Mutational analysis of a minibinder designed against ParE

The target was the plasmid stabilization protein ParE from Pseudomonadaceae.

Target sequence: MKYRISAEARQDLADILVYSAQHFGSAARKRYQSLLVSSFNLIAAEPYGPVSLPRDELQEGLRSLYLAHAQRGIPSEQRVGQPRHVVFYRIAADDVIEIVRLLHDLMEPKEHLASPQ

Starting binder sequence: NALKERFLALAKEQVPDASQEDAEEVYEEIMEDYGKEVPNPSDIDGILYILYGVKVLRERKAAEQ

All structures were generated computationally, and all effects on binding were predicted from them rather than measured.

The first variant placed glutamate instead of Pro39, in a binder loop, and the change seemed to do nothing for predicted binding. Neither residue made a lasting contact with the target. The starting design remained the reference, meaning the best design so far, on which each new mutation was made.

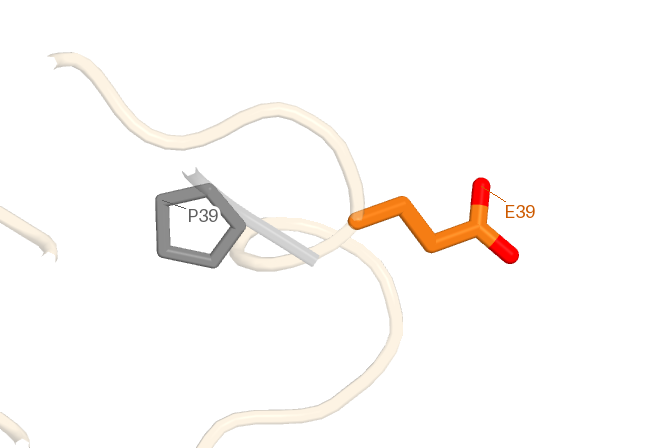
Glutamate (orange) in place of binder Pro39 (gray), with the old binder overlaid on the new pose and no target residue (otherwise blue) near enough to draw. Dashes in these pictures mark polar contacts in a single prediction; the text goes by what most predictions agree on, which may be fewer bonds.

With leucine in place of Asp33, in helix 2, the binder was expected to bind less tightly than the reference. The aspartate had formed a hydrogen bond to target Ser26 and salt bridges with target Arg29 and Lys30. Leucine only grazed Ser26, and binder Tyr49 lost its contact with target Gln33. A bulky hydrophobic group probably suited this polar patch poorly.

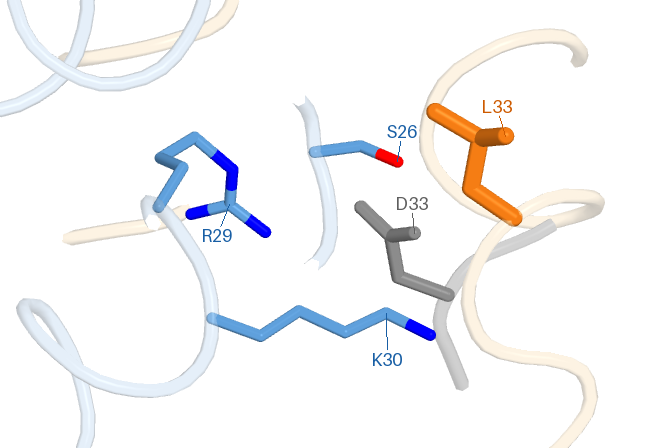
Leucine in place of binder Asp33, with target Ser26, Arg29 and Lys30.

With isoleucine in place of Leu48, in binder helix 3, the interaction was predicted to be disfavoured. Leucine had rested against target Leu13, Gln33 and Leu36, whereas isoleucine kept only Gln33. Binder Asp45 also lost its hydrogen bonds to Gln33, and binder Leu51 its contact with Leu13. Since the two side chains are isomers, the cost probably came from shape, with isoleucine branching closer to the backbone.

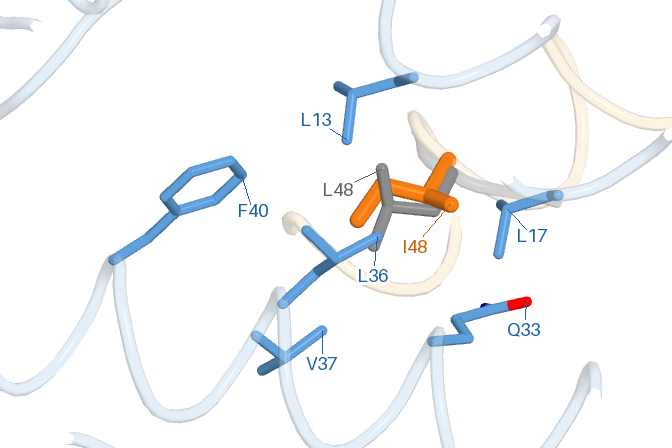
Isoleucine in place of binder Leu48, with target Leu13, Leu17, Gln33, Leu36, Val37 and Phe40.

Valine in place of binder Leu48 appeared to hurt predicted binding severely. Like isoleucine, it retained only target Gln33, and the same neighbouring contacts disappeared. Valine shares that early branch and is one carbon shorter, which may have left more of the hydrophobic surface around target Leu13 and Leu36 uncovered.

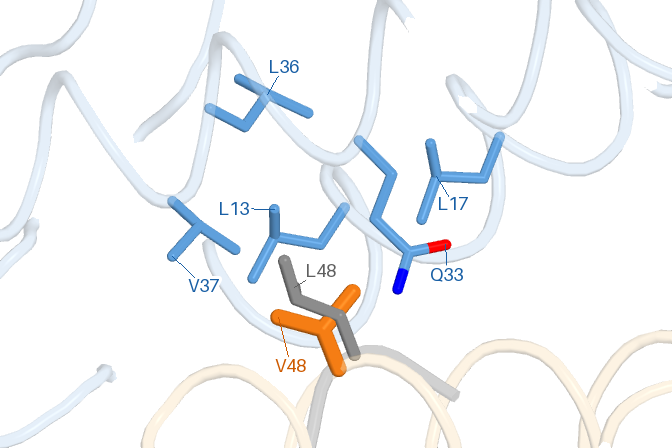
Valine in place of binder Leu48, with target Leu13, Leu17, Gln33, Leu36 and Val37.

The variant with serine in place of Asp45, in binder helix 3, was expected to bind about as well as the reference. Serine kept the backbone hydrogen bond to target Gln33, but gave up the other hydrogen bond to that residue and the packing against target Val37. A negative charge thus seemed unnecessary here. The mutation was not retained.

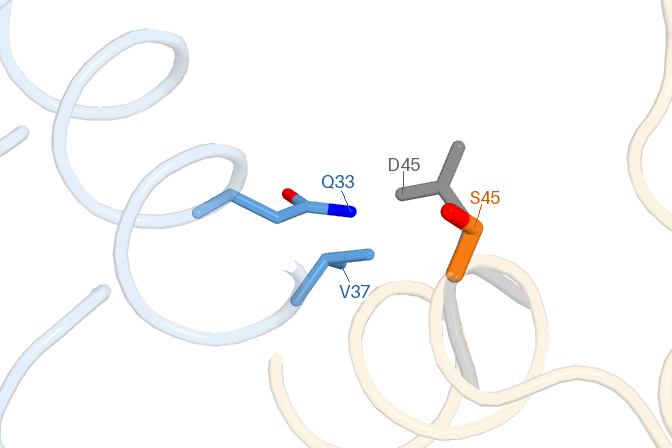
Serine in place of binder Asp45, with target Gln33 and Val37.

With tryptophan in place of Leu51, in binder helix 3, the modelled interaction was strongly disfavoured. Leucine had lain against target Arg10 and Leu13, and tryptophan kept only Arg10. The rigid indole was probably too large to settle against Leu13, so a bigger hydrophobic side chain yielded less useful packing.

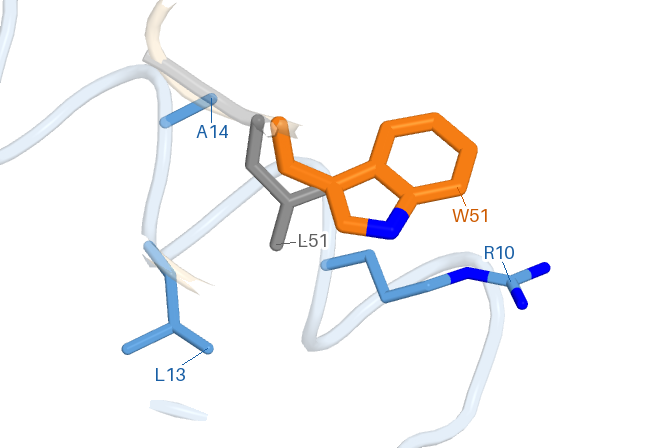
Tryptophan in place of binder Leu51, with target Arg10, Leu13 and Ala14.

Glycine in place of binder Asp33 seemed to leave predicted binding unchanged, and the reference stood. The hydrogen bond and salt bridges vanished, leaving a marginal contact with target Lys30. The earlier penalty for leucine therefore probably reflected its nonpolar bulk more than the missing charge.

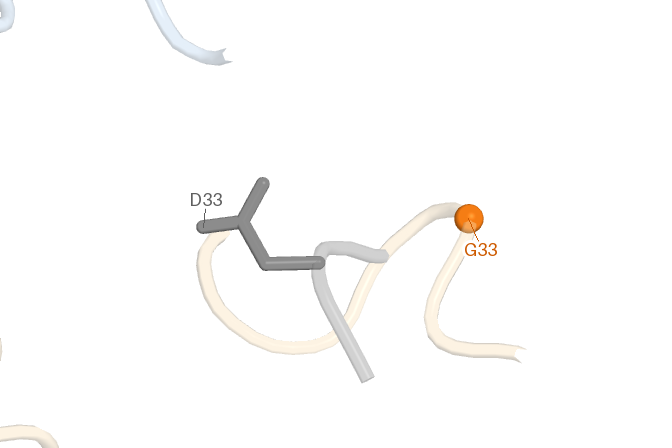
Glycine in place of binder Asp33, with the old binder overlaid on the new pose and no target residue near enough to draw.

The variant with serine in place of binder Leu48 was expected to bind far less tightly than the reference. Serine met target Gln33 but neither Leu13 nor Leu36, and binder Leu51 again lost Leu13. The hydrogen bonds of binder Asp45 survived this time, which pointed to lost hydrophobic packing as the shared cause at position 48.

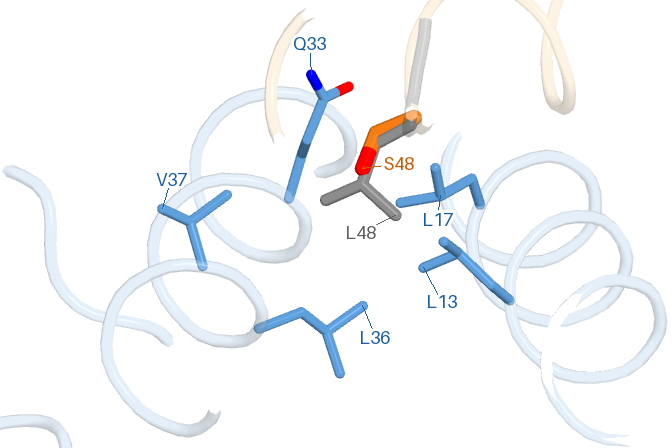
Serine in place of binder Leu48, with target Leu13, Leu17, Gln33, Leu36 and Val37.

With glutamate in place of Tyr34, in binder helix 2, the interaction was predicted to be favoured. Tyrosine had made no consistent target contact, whereas glutamate formed a salt bridge with target Arg29, which binder Asp33 relinquished. The longer acidic side chain at position 34 may have been better placed to meet the arginine. This variant became the reference.

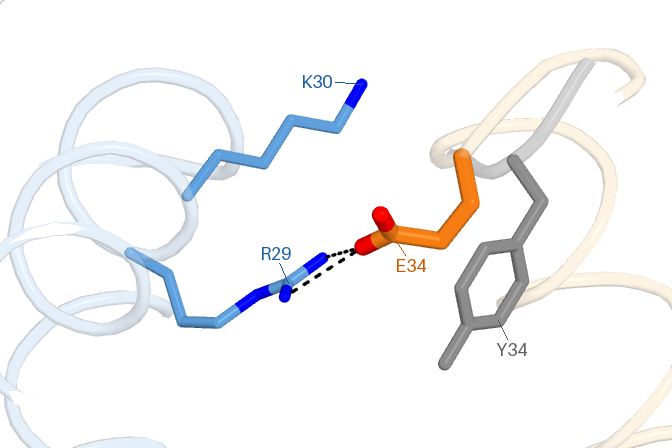
Glutamate in place of binder Tyr34, with target Arg29 and Lys30.

Glutamate in place of Gln20, also in binder helix 2, had no apparent effect on computed binding and was not kept. Neither side chain engaged the target, suggesting that an added negative charge did little without a partner within reach.

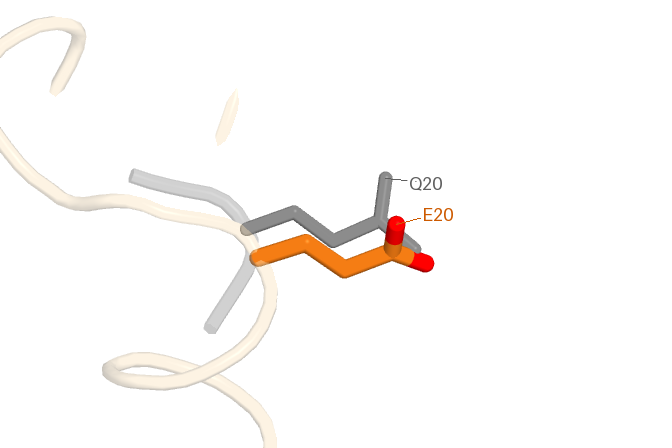
Glutamate in place of binder Gln20, with no target residue near enough to draw.

The variant with serine in place of binder Asp33 was expected to match the reference in affinity. Serine preserved a backbone hydrogen bond to target Lys30, while the packing against that residue and the hydrogen bond to target Ser26 were lost. As with glycine, a small residue seemed sufficient. The reference kept its aspartate.

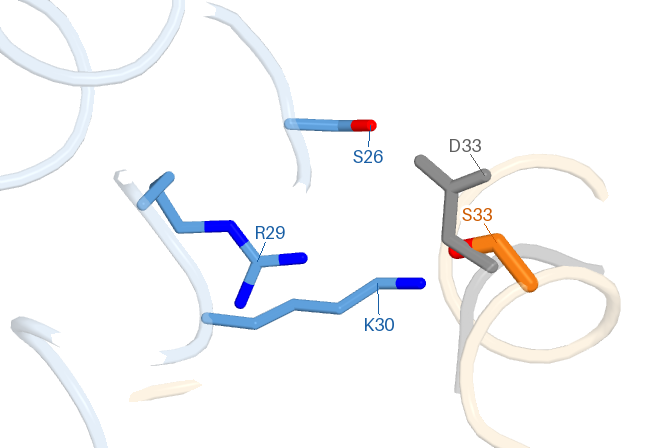
Serine in place of binder Asp33, with target Ser26, Arg29 and Lys30.

With tyrosine in place of binder Leu48, the predicted interaction was heavily disfavoured. The variant could not be placed reliably on the target, so its contacts could not be interpreted. A large ring with a polar hydroxyl plausibly did not fit where leucine had sat among target Leu13, Gln33 and Leu36.

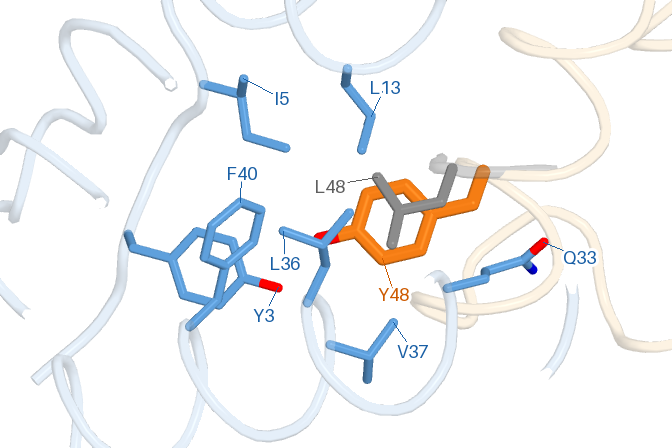
Tyrosine in place of binder Leu48, with target residues including Leu13, Gln33, Leu36 and Phe40.

Aspartate in place of Glu59, in binder helix 3, seemed to make no difference to predicted binding and was not adopted. The shorter side chain lost the hydrogen bond to target Gln22 and only brushed that residue and target Val18. The bond probably contributed little, as is common where water competes for polar groups.

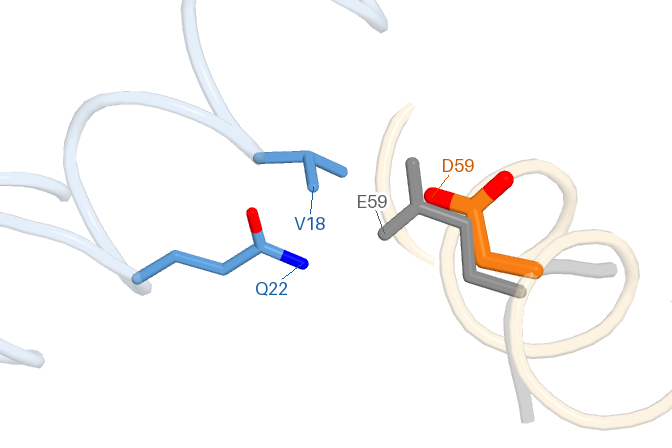
Aspartate in place of binder Glu59, with target Val18 and Gln22.

With serine in place of Ile44, in helix 3, the binder was expected to hold the target about as well as the reference. Isoleucine had contacted target Val37 and Phe40. Serine kept Val37 and added a hydrogen bond to target Tyr3, while binder Asp33 lost its bond to target Ser26. The new polar contact may have offset the losses, and the reference was unchanged.

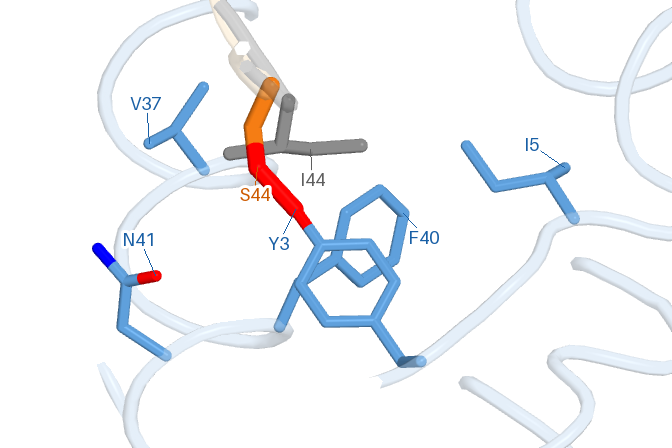
Serine in place of binder Ile44, with target Tyr3, Ile5, Val37, Phe40 and Asn41.

With alanine in place of Val56, in binder helix 3, the computed interaction was disfavoured. Both residues made only glancing contact with target Val18. Elsewhere, binder Glu34 gained a salt bridge with target Lys30, and binder Asp33 lost its backbone hydrogen bond to that lysine. These contacts did not clearly explain the result.

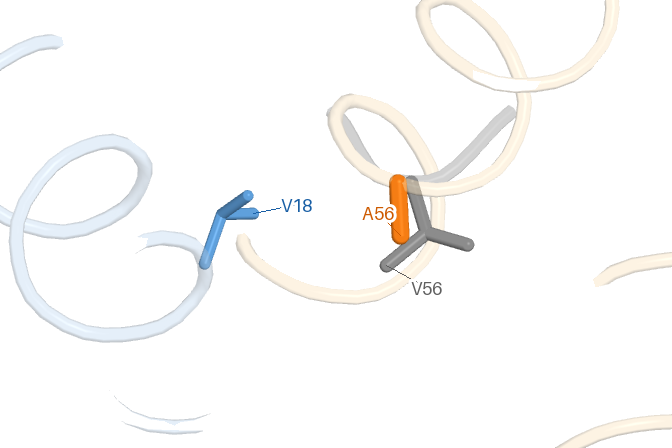
Alanine in place of binder Val56, with target Val18.

Leucine in place of Gly46, in binder helix 3, appeared neither to help nor to hurt predicted binding and was not carried forward. Although this helix supplied most of the interface, neither residue held a contact with the target, so the added side chain presumably pointed away.

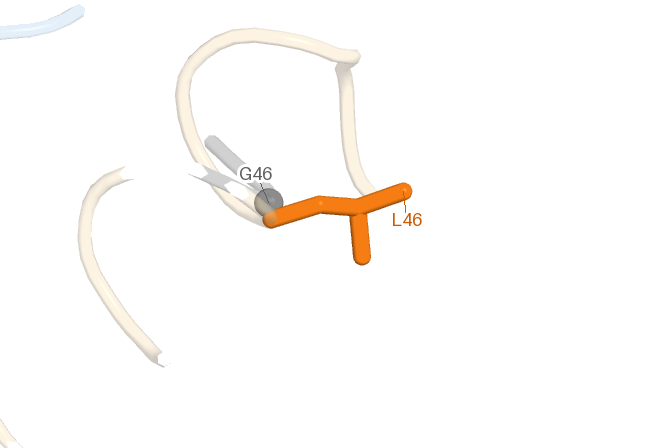
Leucine in place of binder Gly46, with no target residue near enough to draw.

The variant with glutamate in place of binder Pro39, now alongside Glu34, was expected to bind more tightly than the reference. The loop residue still made no lasting target contact, but binder Ile47 gained packing against target Ile5, and binder Asp33 lost its hydrogen bond to target Ser26. Removing proline may have let helix 3 settle differently, although the contacts did not show why the same mutation had been neutral earlier. This variant became the reference.

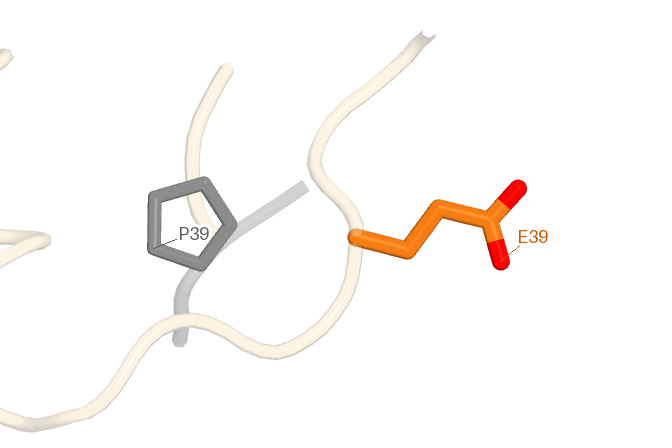
Glutamate in place of binder Pro39, with the old binder overlaid on the new pose and no target residue near enough to draw.

With methionine in place of Gln14, in binder helix 1, the interaction was predicted to be unaffected. Neither the polar amide nor its hydrophobic replacement made a persistent target contact, and the mutation was not kept.

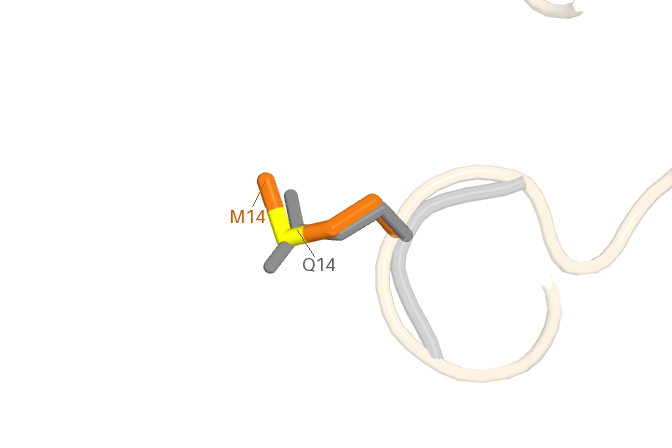
Methionine in place of binder Gln14, with no target residue near enough to draw.

Glycine in place of binder Asp45 seemed to hurt predicted binding. The hydrogen bond to target Gln33 and the packing against target Val37 dwindled to faint contacts, and binder Leu48 lost contact with target Leu17. Binder Asp33 regained its bonds to target Ser26 and Arg29, apparently without compensating. Because serine had been tolerated in the starting design, the position may need a side chain that supports the helix and a hydrogen bond to Gln33.

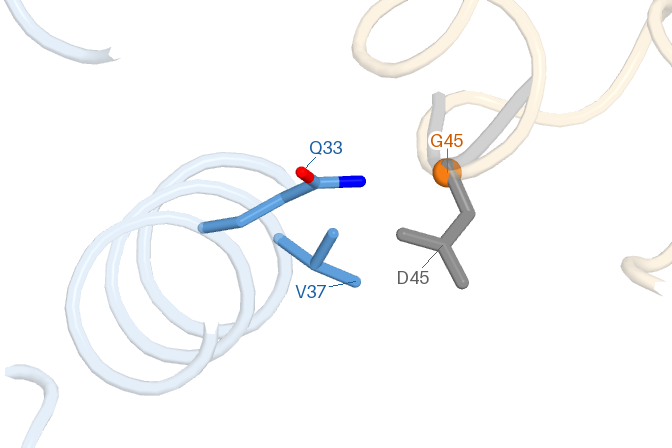
Glycine in place of binder Asp45, with target Gln33 and Val37.

The best design overall carried glutamate in place of both Tyr34 and Pro39. It was predicted to bind far better than the starting design, and its interface was modelled with confidence.

Final binder sequence: NALKERFLALAKEQVPDASQEDAEEVYEEIMEDEGKEVENPSDIDGILYILYGVKVLRERKAAEQ

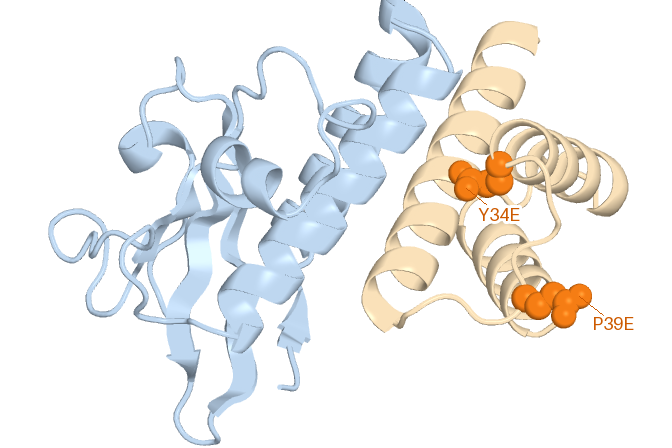
The final complex, with the target in pale blue, the binder in pale orange and binder Glu34 and Glu39 as orange spheres.

The predictions favoured a binder whose helix 3 laid closely fitting hydrophobic side chains against ParE. Binder Leu48, against target Leu13, Leu17, Gln33 and Leu36, outperformed every replacement tried, and binder position 51 preferred leucine to tryptophan. Binder Ile47 met target Ile5, and position 44 accepted isoleucine or serine. Three other binder residues contributed contacts but were never varied: Tyr49 against target Gln33, Tyr52 against target Leu17, Val18, Ala21 and Arg29, and Lys55 in a salt bridge with target Asp15.

Around this core, the predictions favoured glutamate at binder position 34 to pair with target Arg29 and, in that background, glutamate at loop position 39. Aspartate or serine suited binder position 45, and aspartate, serine or glycine suited position 33. The binder mutations they disfavoured were isoleucine, valine, serine or tyrosine at 48, tryptophan at 51, leucine at 33, glycine at 45 and alanine at 56.